# Designing a nanobody against a bacterial DUF4332 domain-containing protein

Target sequence: MKTQNNNRSDTSGGGSNELRKIPNVGKRTEKVLREMGYDSIESLKGKRAVDLYAEECSLKGSPVDRCQLYLYRAVEYFVNTENPDPAKCKWWLWKDEQVEVAPCGAVCAECGRFPSACKGCRSIRGKVFWLEYTHEACCPVYDCCVNQKRKRHCGGCVHLPCGRYKKDPTVSDEQNAENLRIMLDRLNRARRK

Starting nanobody, numbered sequentially along the chain: EVQLVESGGGLVQAGGSLRLFCAASGFTSGYFLTAWLRQAPGKRREWVALITKKGRAYYADSVKDRFTISRDNAKNTVSLQMNSLKPEDTAIYFCARTDTDFNTLWGQGTQVTVSS

Predicted starting complex, target first:
Amino acid sequence: MKTQNNNRSDTSGGGSNELRKIPNVGKRTEKVLREMGYDSIESLKGKRAVDLYAEECSLKGSPVDRCQLYLYRAVEYFVNTENPDPAKCKWWLWKDEQVEVAPCGAVCAECGRFPSACKGCRSIRGKVFWLEYTHEACCPVYDCCVNQKRKRHCGGCVHLPCGRYKKDPTVSDEQNAENLRIMLDRLNRARRK
Amino acid sequence: EVQLVESGGGLVQAGGSLRLFCAASGFTSGYFLTAWLRQAPGKRREWVALITKKGRAYYADSVKDRFTISRDNAKNTVSLQMNSLKPEDTAIYFCARTDTDFNTLWGQGTQVTVSS
Repeated sequence: MKTQNNNRSDTSGGGSNELRKIPNVGKRTEKVLREMGYDSIESLKGKRAVDLYAEECSLKGSPVDRCQLYLYRAVEYFVNTENPDPAKCKWWLWKDEQVEVAPCGAVCAECGRFPSACKGCRSIRGKVFWLEYTHEACCPVYDCCVNQKRKRHCGGCVHLPCGRYKKDPTVSDEQNAENLRIMLDRLNRARRK
Repeated sequence: EVQLVESGGGLVQAGGSLRLFCAASGFTSGYFLTAWLRQAPGKRREWVALITKKGRAYYADSVKDRFTISRDNAKNTVSLQMNSLKPEDTAIYFCARTDTDFNTLWGQGTQVTVSS
């Protein structure tokens, strides 16, 4: 997968242009955004990455590298987030497999164990490392959601929050509650199919 | 045996307020968090608010700044104050308590209807 050369390193380059303040937006992407009629961060608020990508493909008259879609996902995050986290502005965290919500509501792009200690719940089919401590054959949430109910995720389940979820024993109860809240929030927002 | 009972639902005009209560019908120690969820006709169930063991409250975007969740430890109840109600808030509201092993106890639900 290739990106256009100028969006890899230019976010810190000192341009005075408002669009260039957006992480990953270099000279090439700035030019494209202006050609599509976007000249400010404000003009991008409310725009979805898929729509920006489709506009560029139409403007160019041919399909554009999918990495540009990943870039637009990072742009969408940045312009629509009040206090964006710089660590989440990296375009490669917005690849398709990293942005899809896991059955339980986790997201691999935001998990500290991915990809080195865990390849992602869908890749390992729910055979997560902590099962050796619980004596179960599969993550109970993955098993119920994917294997039994044949759903992509638990969003909309009438039993959520349910007792199949496991707390992380290495962090406080308050942190576990925060993590659960984050997962529930993602599931509220996830596509419901 | 422990059961959760919701109360306080009813009919209210748009712009009005309601306060829901979630009470346990037995001794319940060791709860991890309490959540309110709702399900409108033809819609998926969605979480609305939750309160943690330390009392930290969280809200879904659709109700933020209009709803307030609070806990009364002496009465072993959790309440949901719902202000500035809109017709789209019409739903059956459920409370759920999750213990530290993530076992979840559900109430039967209480109907909230907001008329325009």

All structures and outcomes here are computer predictions of binding, not measurements.

## K53Y and F102N

Q: What happens with K53Y in the binder's CDR2 and F102N in its CDR3?

A: The modelled interface deteriorates sharply, leaving no reliable pose. K53 only grazes the target's E174, whereas F102 packs against target residues Y165, K166 and K167 and makes a backbone hydrogen bond with G163. A small, polar asparagine may cover that loop poorly, though K53Y could share the blame.

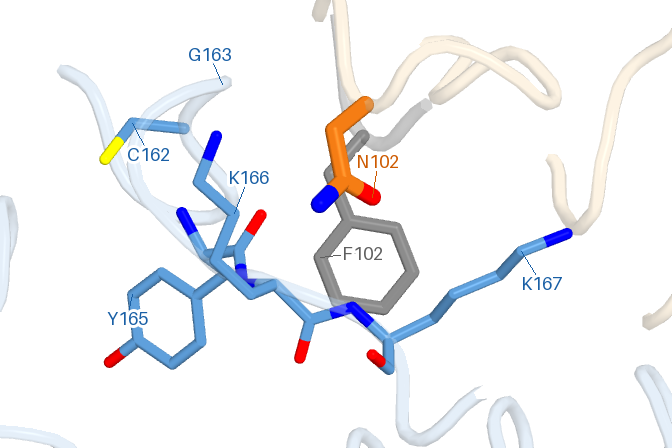
F102N overlaid on the parent pose near G163 and Y165 to K167, with the old side chain gray, the new one orange and target residues blue. These views use one predicted model apiece and draw its polar contacts as dashes; only those that persist from model to model count as bonds in the text.

## T98V

Q: Does swapping a hydroxyl for a methyl at CDR3 position 98 matter?

A: T98V is predicted to be harmless, but no real gain. Threonine brushes the target's P161, while valine packs against it, and the binder's T100 gains a backbone hydrogen bond to target K167. The new contacts make little difference, and the starting design remains the parent sequence.

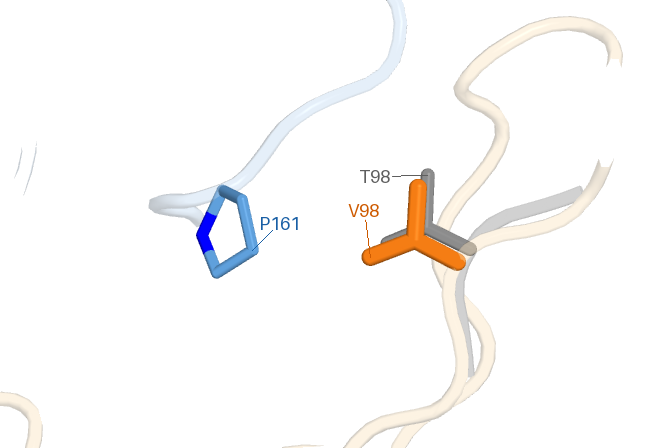
T98V beside the target's P161.

## L33F

Q: How does a larger hydrophobic residue fare at CDR1 position 33?

A: The modelled interface deteriorates with L33F. Leucine rests against A177 on a target helix. A rigid ring may be harder to fit there in this sequence, but the variant has no dependable pose to show why.

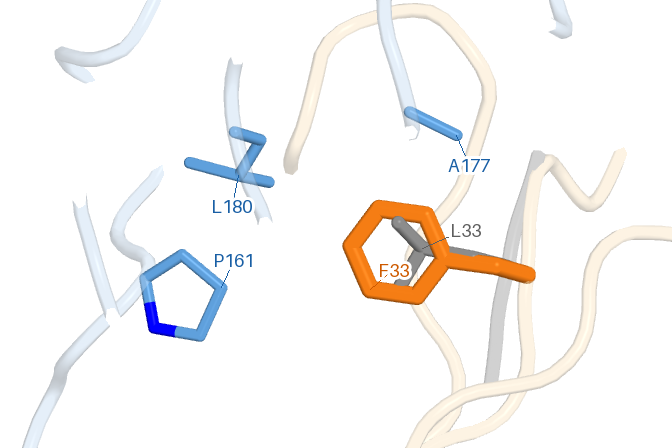
L33F with target residues P161, A177 and L180.

## F32L, L50D and Y58K

Q: What comes of F32L in CDR1 together with L50D and Y58K in CDR2?

A: The trio is predicted to be harmful, and the pose becomes uncertain. In the parent sequence, F32 lies against the target's D173, N176 and A177. L50 and Y58 both pack against target R181, and Y58 also touches and hydrogen bonds to E178. The new charges look complementary to R181 and E178, but may be a poor trade for that packing. No mutation is isolated here.

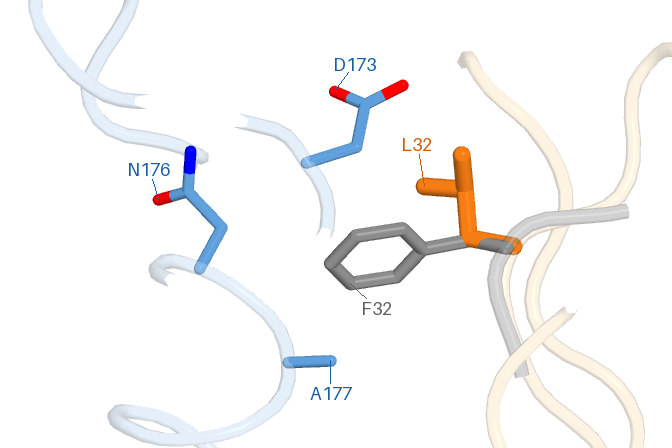
F32L placed on the parent pose beside D173, N176 and A177.

## F102L

Q: What does leucine do in place of the ring at position 102?

A: The modelled interface improves, and F102L joins the parent sequence. Leucine keeps the packing against the target's Y165, K166 and K167, although the backbone hydrogen bond to G163 disappears. The binder's F32 now reaches K167 too. This loop apparently needs no aromatic partner, and a smaller hydrophobic side chain may settle against it more easily.

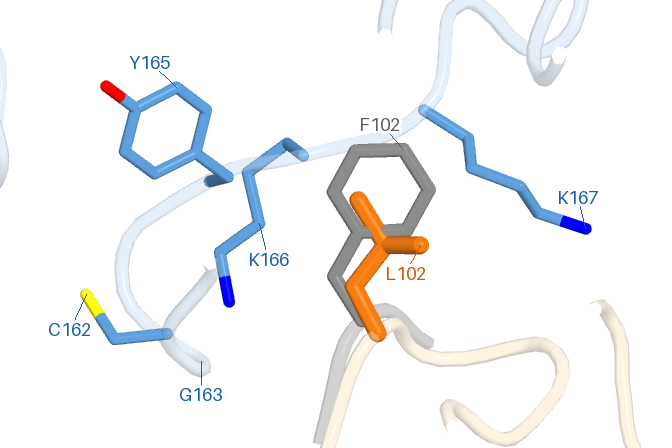
F102L with the target's G163, Y165, K166 and K167.

## F32I and T104I

Q: How does the binder respond to isoleucine at both CDR1 position 32 and CDR3 position 104?

A: The pair is predicted to be very harmful, with no trustworthy pose. F32 spans the target's K167, D173, N176 and A177, while T104 hydrogen bonds to the backbone of P161. Isoleucine has no hydroxyl to make that bond, and its branching near the backbone may fit poorly at 32. Either could explain the loss.

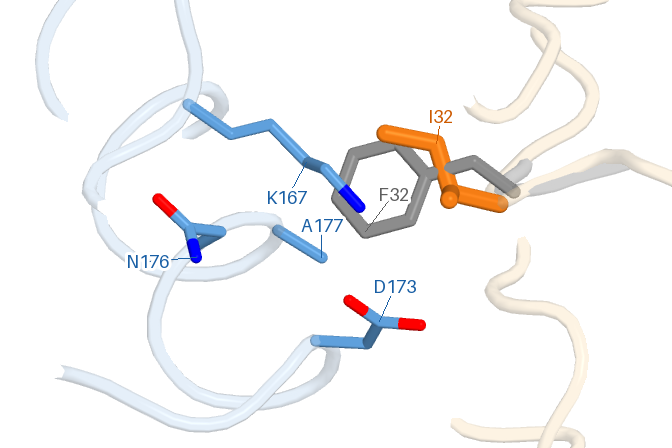
F32I on the parent pose, near K167, D173, N176 and A177.

## L50Y, T52I and L102K

Q: What follows from L50Y and T52I in CDR2, plus L102K in CDR3?

A: The modelled interface deteriorates badly, and no placement is convincing. In the parent sequence, L50 packs against target R181, T52 barely reaches A177, and L102 covers Y165 to K167. Lysine at 102 would put a positive charge beside two target lysines, a plausible cost, though the bulkier CDR2 residues may also contribute.

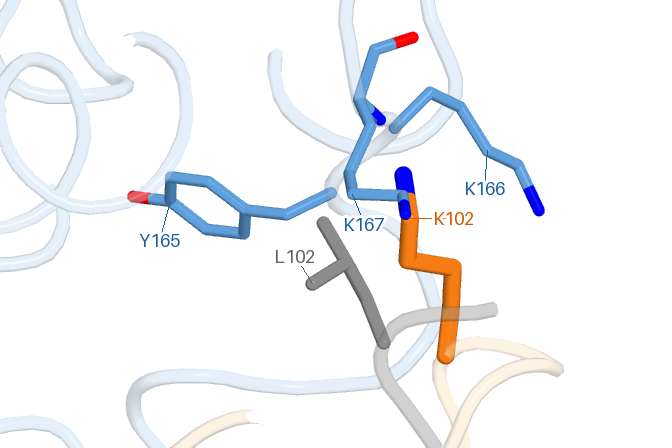
L102K superimposed on the parent pose by Y165, K166 and K167.

## F32L and L102M

Q: What is the effect of pairing F32L with L102M?

A: Together they are predicted to be helpful, and both are carried forward. L32 keeps the target's D173 and A177 but lets go of K167 and N176, while M102 keeps Y165 and K167 but not K166. Elsewhere, the binder's L33 gains target L180 and its E46 gains R191, though its R44 approaches the like-charged K151.

The mutated residues touch fewer partners, so the benefit may come from how the whole binder sits. Neither mutation can take the credit alone.

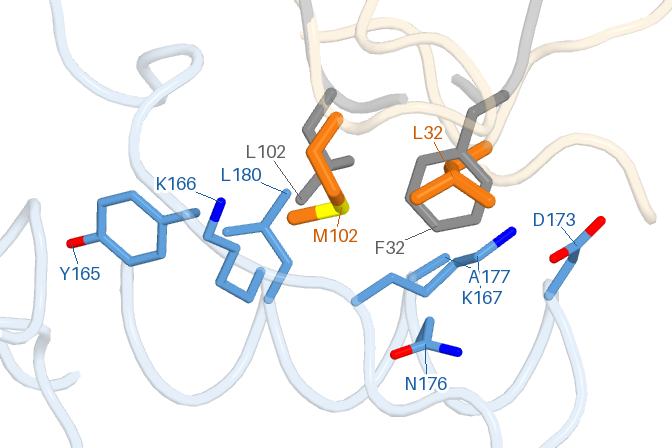
F32L and L102M with target residues including Y165, K167, D173 and A177.

## Y58L

Q: Can leucine stand in for tyrosine at CDR2 position 58?

A: The modelled interface deteriorates severely with Y58L, and the pose is no longer well defined. Y58 packs against the target's E178 and R181 and hydrogen bonds to E178. Leucine offers neither a hydroxyl nor a flat face for arginine to lie against. Since this is a lone mutation, it also makes Y58K a credible culprit in its earlier trio.

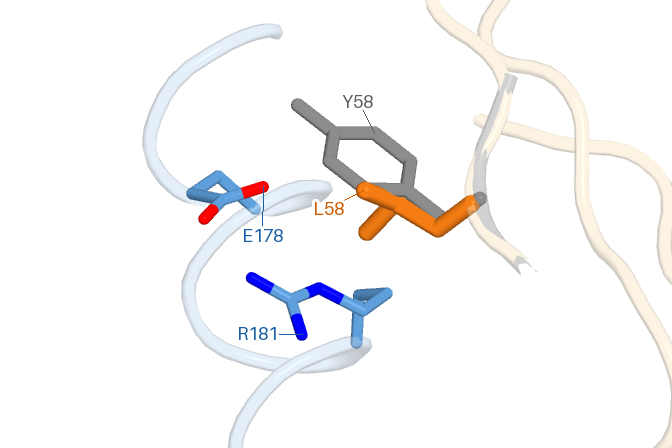
Y58L laid over the parent pose next to E178 and R181.

## R56L

Q: What happens when CDR2 trades a positive charge for leucine at 56?

A: R56L is predicted to be harmful. Arginine and leucine alike only skim the target's E174, but other contacts go: the binder's E46 leaves R191, its W47 leaves R181, and its T52 loses a hydrogen bond to E174. Arginine may help position CDR2 against this acidic stretch of helix even without a close contact.

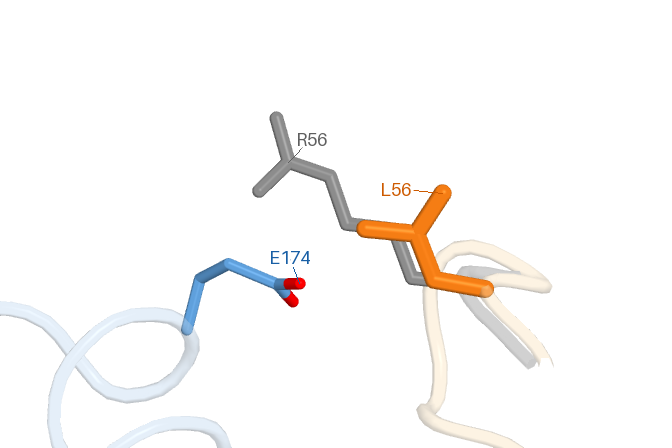
R56L near the target's E174.

## L32D and L33M

Q: How do the neighbouring CDR1 mutations L32D and L33M fare?

A: The modelled interface deteriorates greatly, with no credible pose. L32 packs against the target's D173 and A177, and L33 against A177 and L180. Aspartate would replace hydrophobic packing with a negative charge beside D173. That seems more disruptive than methionine at 33, but the two are not separated.

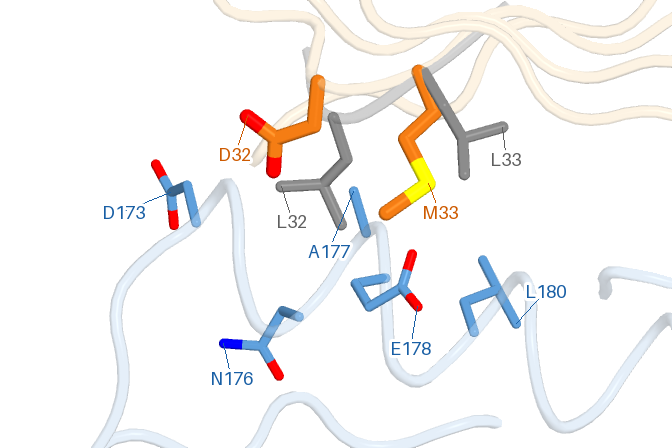
L32D and L33M on the parent pose, facing D173, A177 and L180.

## T104Y

Q: What does a different hydroxyl-bearing residue, tyrosine, do at position 104?

A: T104Y is predicted to be strongly harmful, leaving the pose unresolved. Threonine both packs against the target's P161 and hydrogen bonds to its backbone. Tyrosine holds its hydroxyl much farther out, on a bulky ring, so it probably cannot reproduce this close fit.

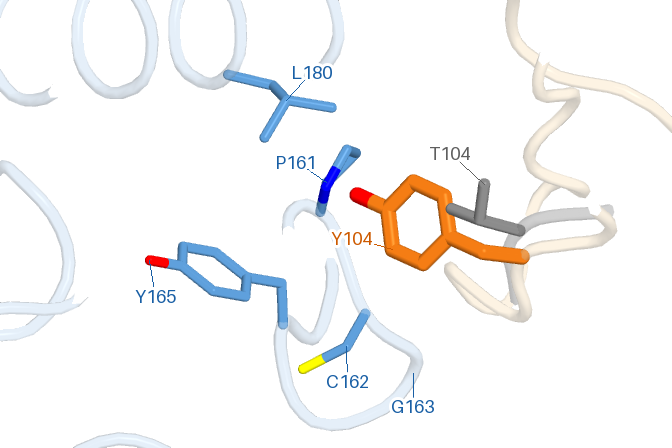
T104Y among target residues P161, G163, Y165 and L180.

## L50P and Y58P

Q: What do two prolines, L50P and Y58P, do in CDR2?

A: The modelled interface deteriorates steeply, and the binder finds no clear pose. Both original side chains pack against target R181, and Y58 hydrogen bonds to E178. Proline lacks their reach and has no backbone NH, so it may also disturb the strands supporting this loop.

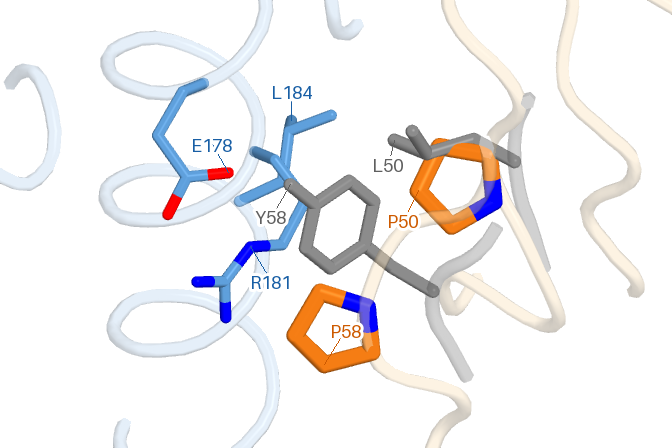
L50P and Y58P overlaid on the parent pose near E178, R181 and L184.

## T52D, Y58V and N103L

Q: How does the design respond to T52D and Y58V in CDR2, with N103L in CDR3?

A: This set is predicted to be very harmful and yields no reliable pose. T52 hydrogen bonds to the target's E174 and touches A177, so aspartate would put like charges together. Valine gives up the ring and hydroxyl that Y58 presents to E178 and R181. N103 only grazes target G163, making the CDR2 mutations the likelier causes.

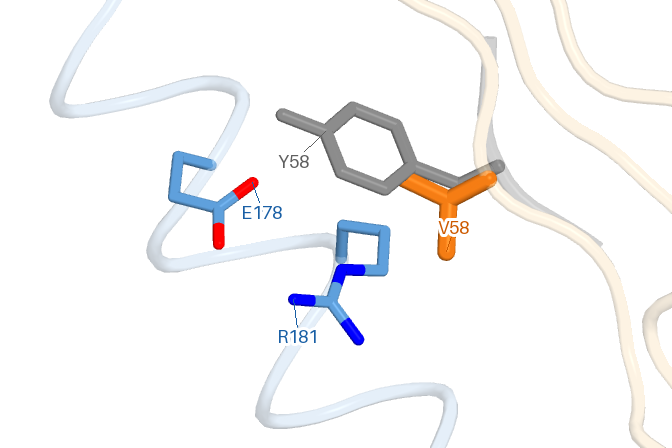
Y58V placed on the parent pose by E178 and R181.

## L33F, Y58V and M102F

Q: What results from combining L33F, Y58V and M102F?

A: The modelled interface deteriorates drastically, and the pose is uncertain. L33 sits against the target's A177 and L180, and M102 against Y165 and K167. Restoring phenylalanine at 102 may undo an earlier gain, while valine at 58 again removes the tyrosine facing E178 and R181. The effect of L33F cannot be picked out.

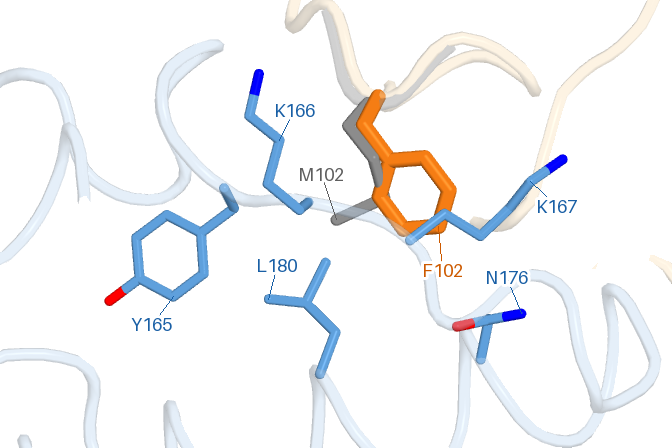
M102F on the parent pose beside Y165, K166 and K167.

## T52D, K54L and T104I

Q: What about T52D and K54L in CDR2, alongside T104I?

A: A large loss is predicted, with no dependable pose. T52 hydrogen bonds to the target's E174 and K54 lies against it, so these mutations add a negative charge and remove a positive one beside a glutamate. T104I also removes the hydroxyl that meets the backbone of target P161. All three could contribute.

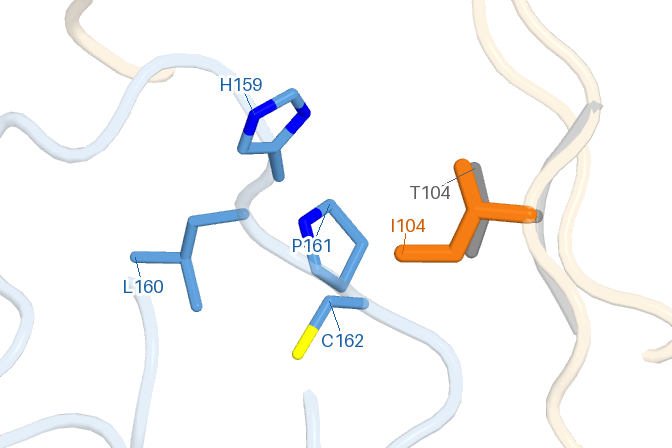
T104I superimposed on the parent pose near H159, L160 and P161.

## L33F, T98V and D101N

Q: What happens when L33F is combined with T98V and D101N in CDR3?

A: The modelled interface improves, and all three enter the parent sequence. F33 keeps leucine's contacts with the target's A177 and L180. Position 98 shifts from target L180 to P161, which the binder's W106 now also packs against. Neither residue at 101 makes a steady target contact. The binder's R44 moves away from the like-charged K151, while its E46 loses R191 and its T52 loses A177.

In the starting design, L33F alone is predicted to be harmful and T98V neutral. The contacts do not settle why this set differs: D101N, the earlier changes at 32 and 102, or the pairing itself could matter.

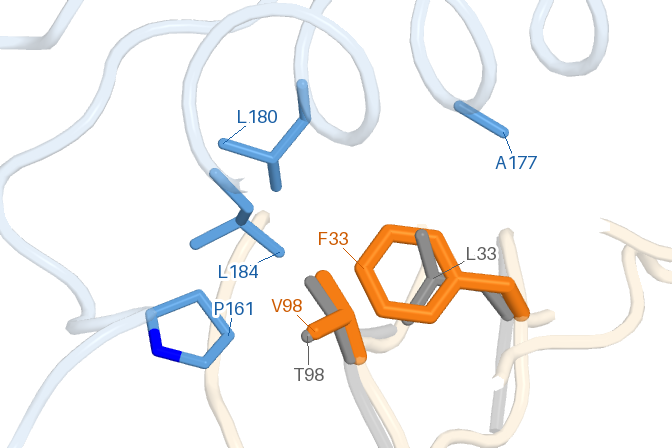
L33F and T98V with the target's P161, A177, L180 and L184.

## L32V, K54N and R56F

Q: How do L32V in CDR1 and K54N and R56F in CDR2 fare together?

A: They are predicted to be highly harmful, leaving no convincing pose. L32 packs against the target's D173, N176 and A177, which a shorter valine may struggle to reach. K54 lies against E174, and R56 now forms a salt bridge with E178. Removing both positive charges probably suits this acidic helix poorly, though no mutation is isolated.

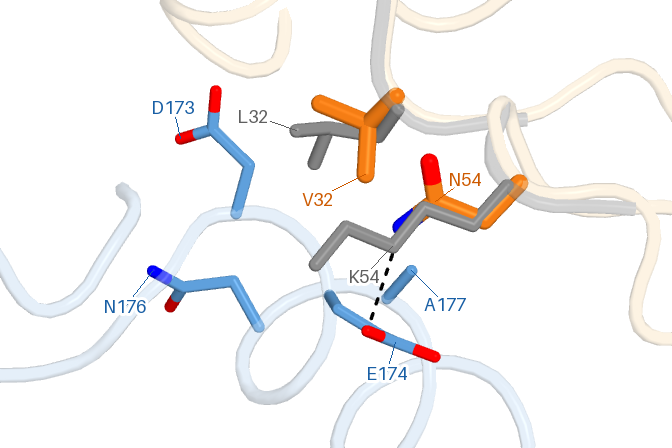
L32V and K54N with target residues D173, E174, N176 and A177.

## What this target wants

The best design carries F32L, L33F, T98V, D101N and F102M. Its modelled interface improves greatly on the start, although the prediction is only moderately confident.

Final sequence: EVQLVESGGGLVQAGGSLRLFCAASGFTSGYLFTAWLRQAPGKRREWVALITKKGRAYYADSVKDRFTISRDNAKNTVSLQMNSLKPEDTAIYFCARVDTNMNTLWGQGTQVTVSS

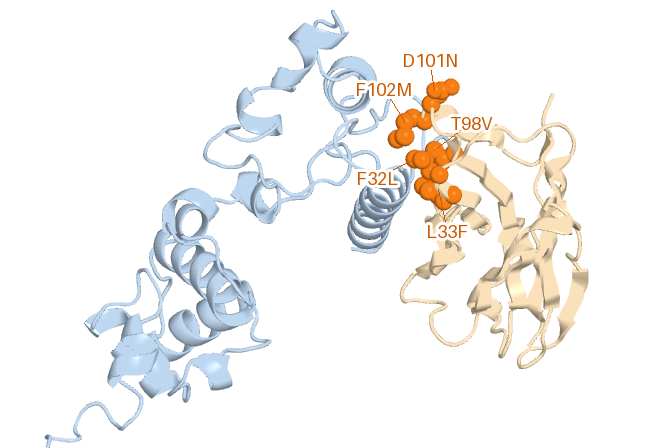
The final complex, with the target pale blue, the binder pale orange and side chains that differ from the start as orange spheres.

The predictions favor hydrophobic packing from CDR1 and CDR3. Leucine or methionine at binder position 102 suits the target's Y165 to K167 loop. L32 and F33 cover the helix around A177, with V98 against P161, although F33 appears to depend on the surrounding sequence. Position 104 favors a compact threonine that can hydrogen bond to the P161 backbone.

In CDR2, the predictions favor keeping Y58 and L50 against target R181, with T52, K54 and R56 facing E174 and E178. The evidence is most direct for Y58 and R56. Tyrosine's hydrogen bond to E178 is absent from the final model, so its ring may be what matters most.

The framework also carries the modelled interface, though it is never mutated here: the binder's W47 lies along the target helix from R181 to N188, R45 meets V158, and W106 covers H159 to P161.

The predictions argue against replacing Y58, enlarging T104 or removing the positive charge at 56. More tentatively, since these come only in combinations, they disfavor aspartate at 32 or 52, lysine or asparagine at 102, and prolines in CDR2.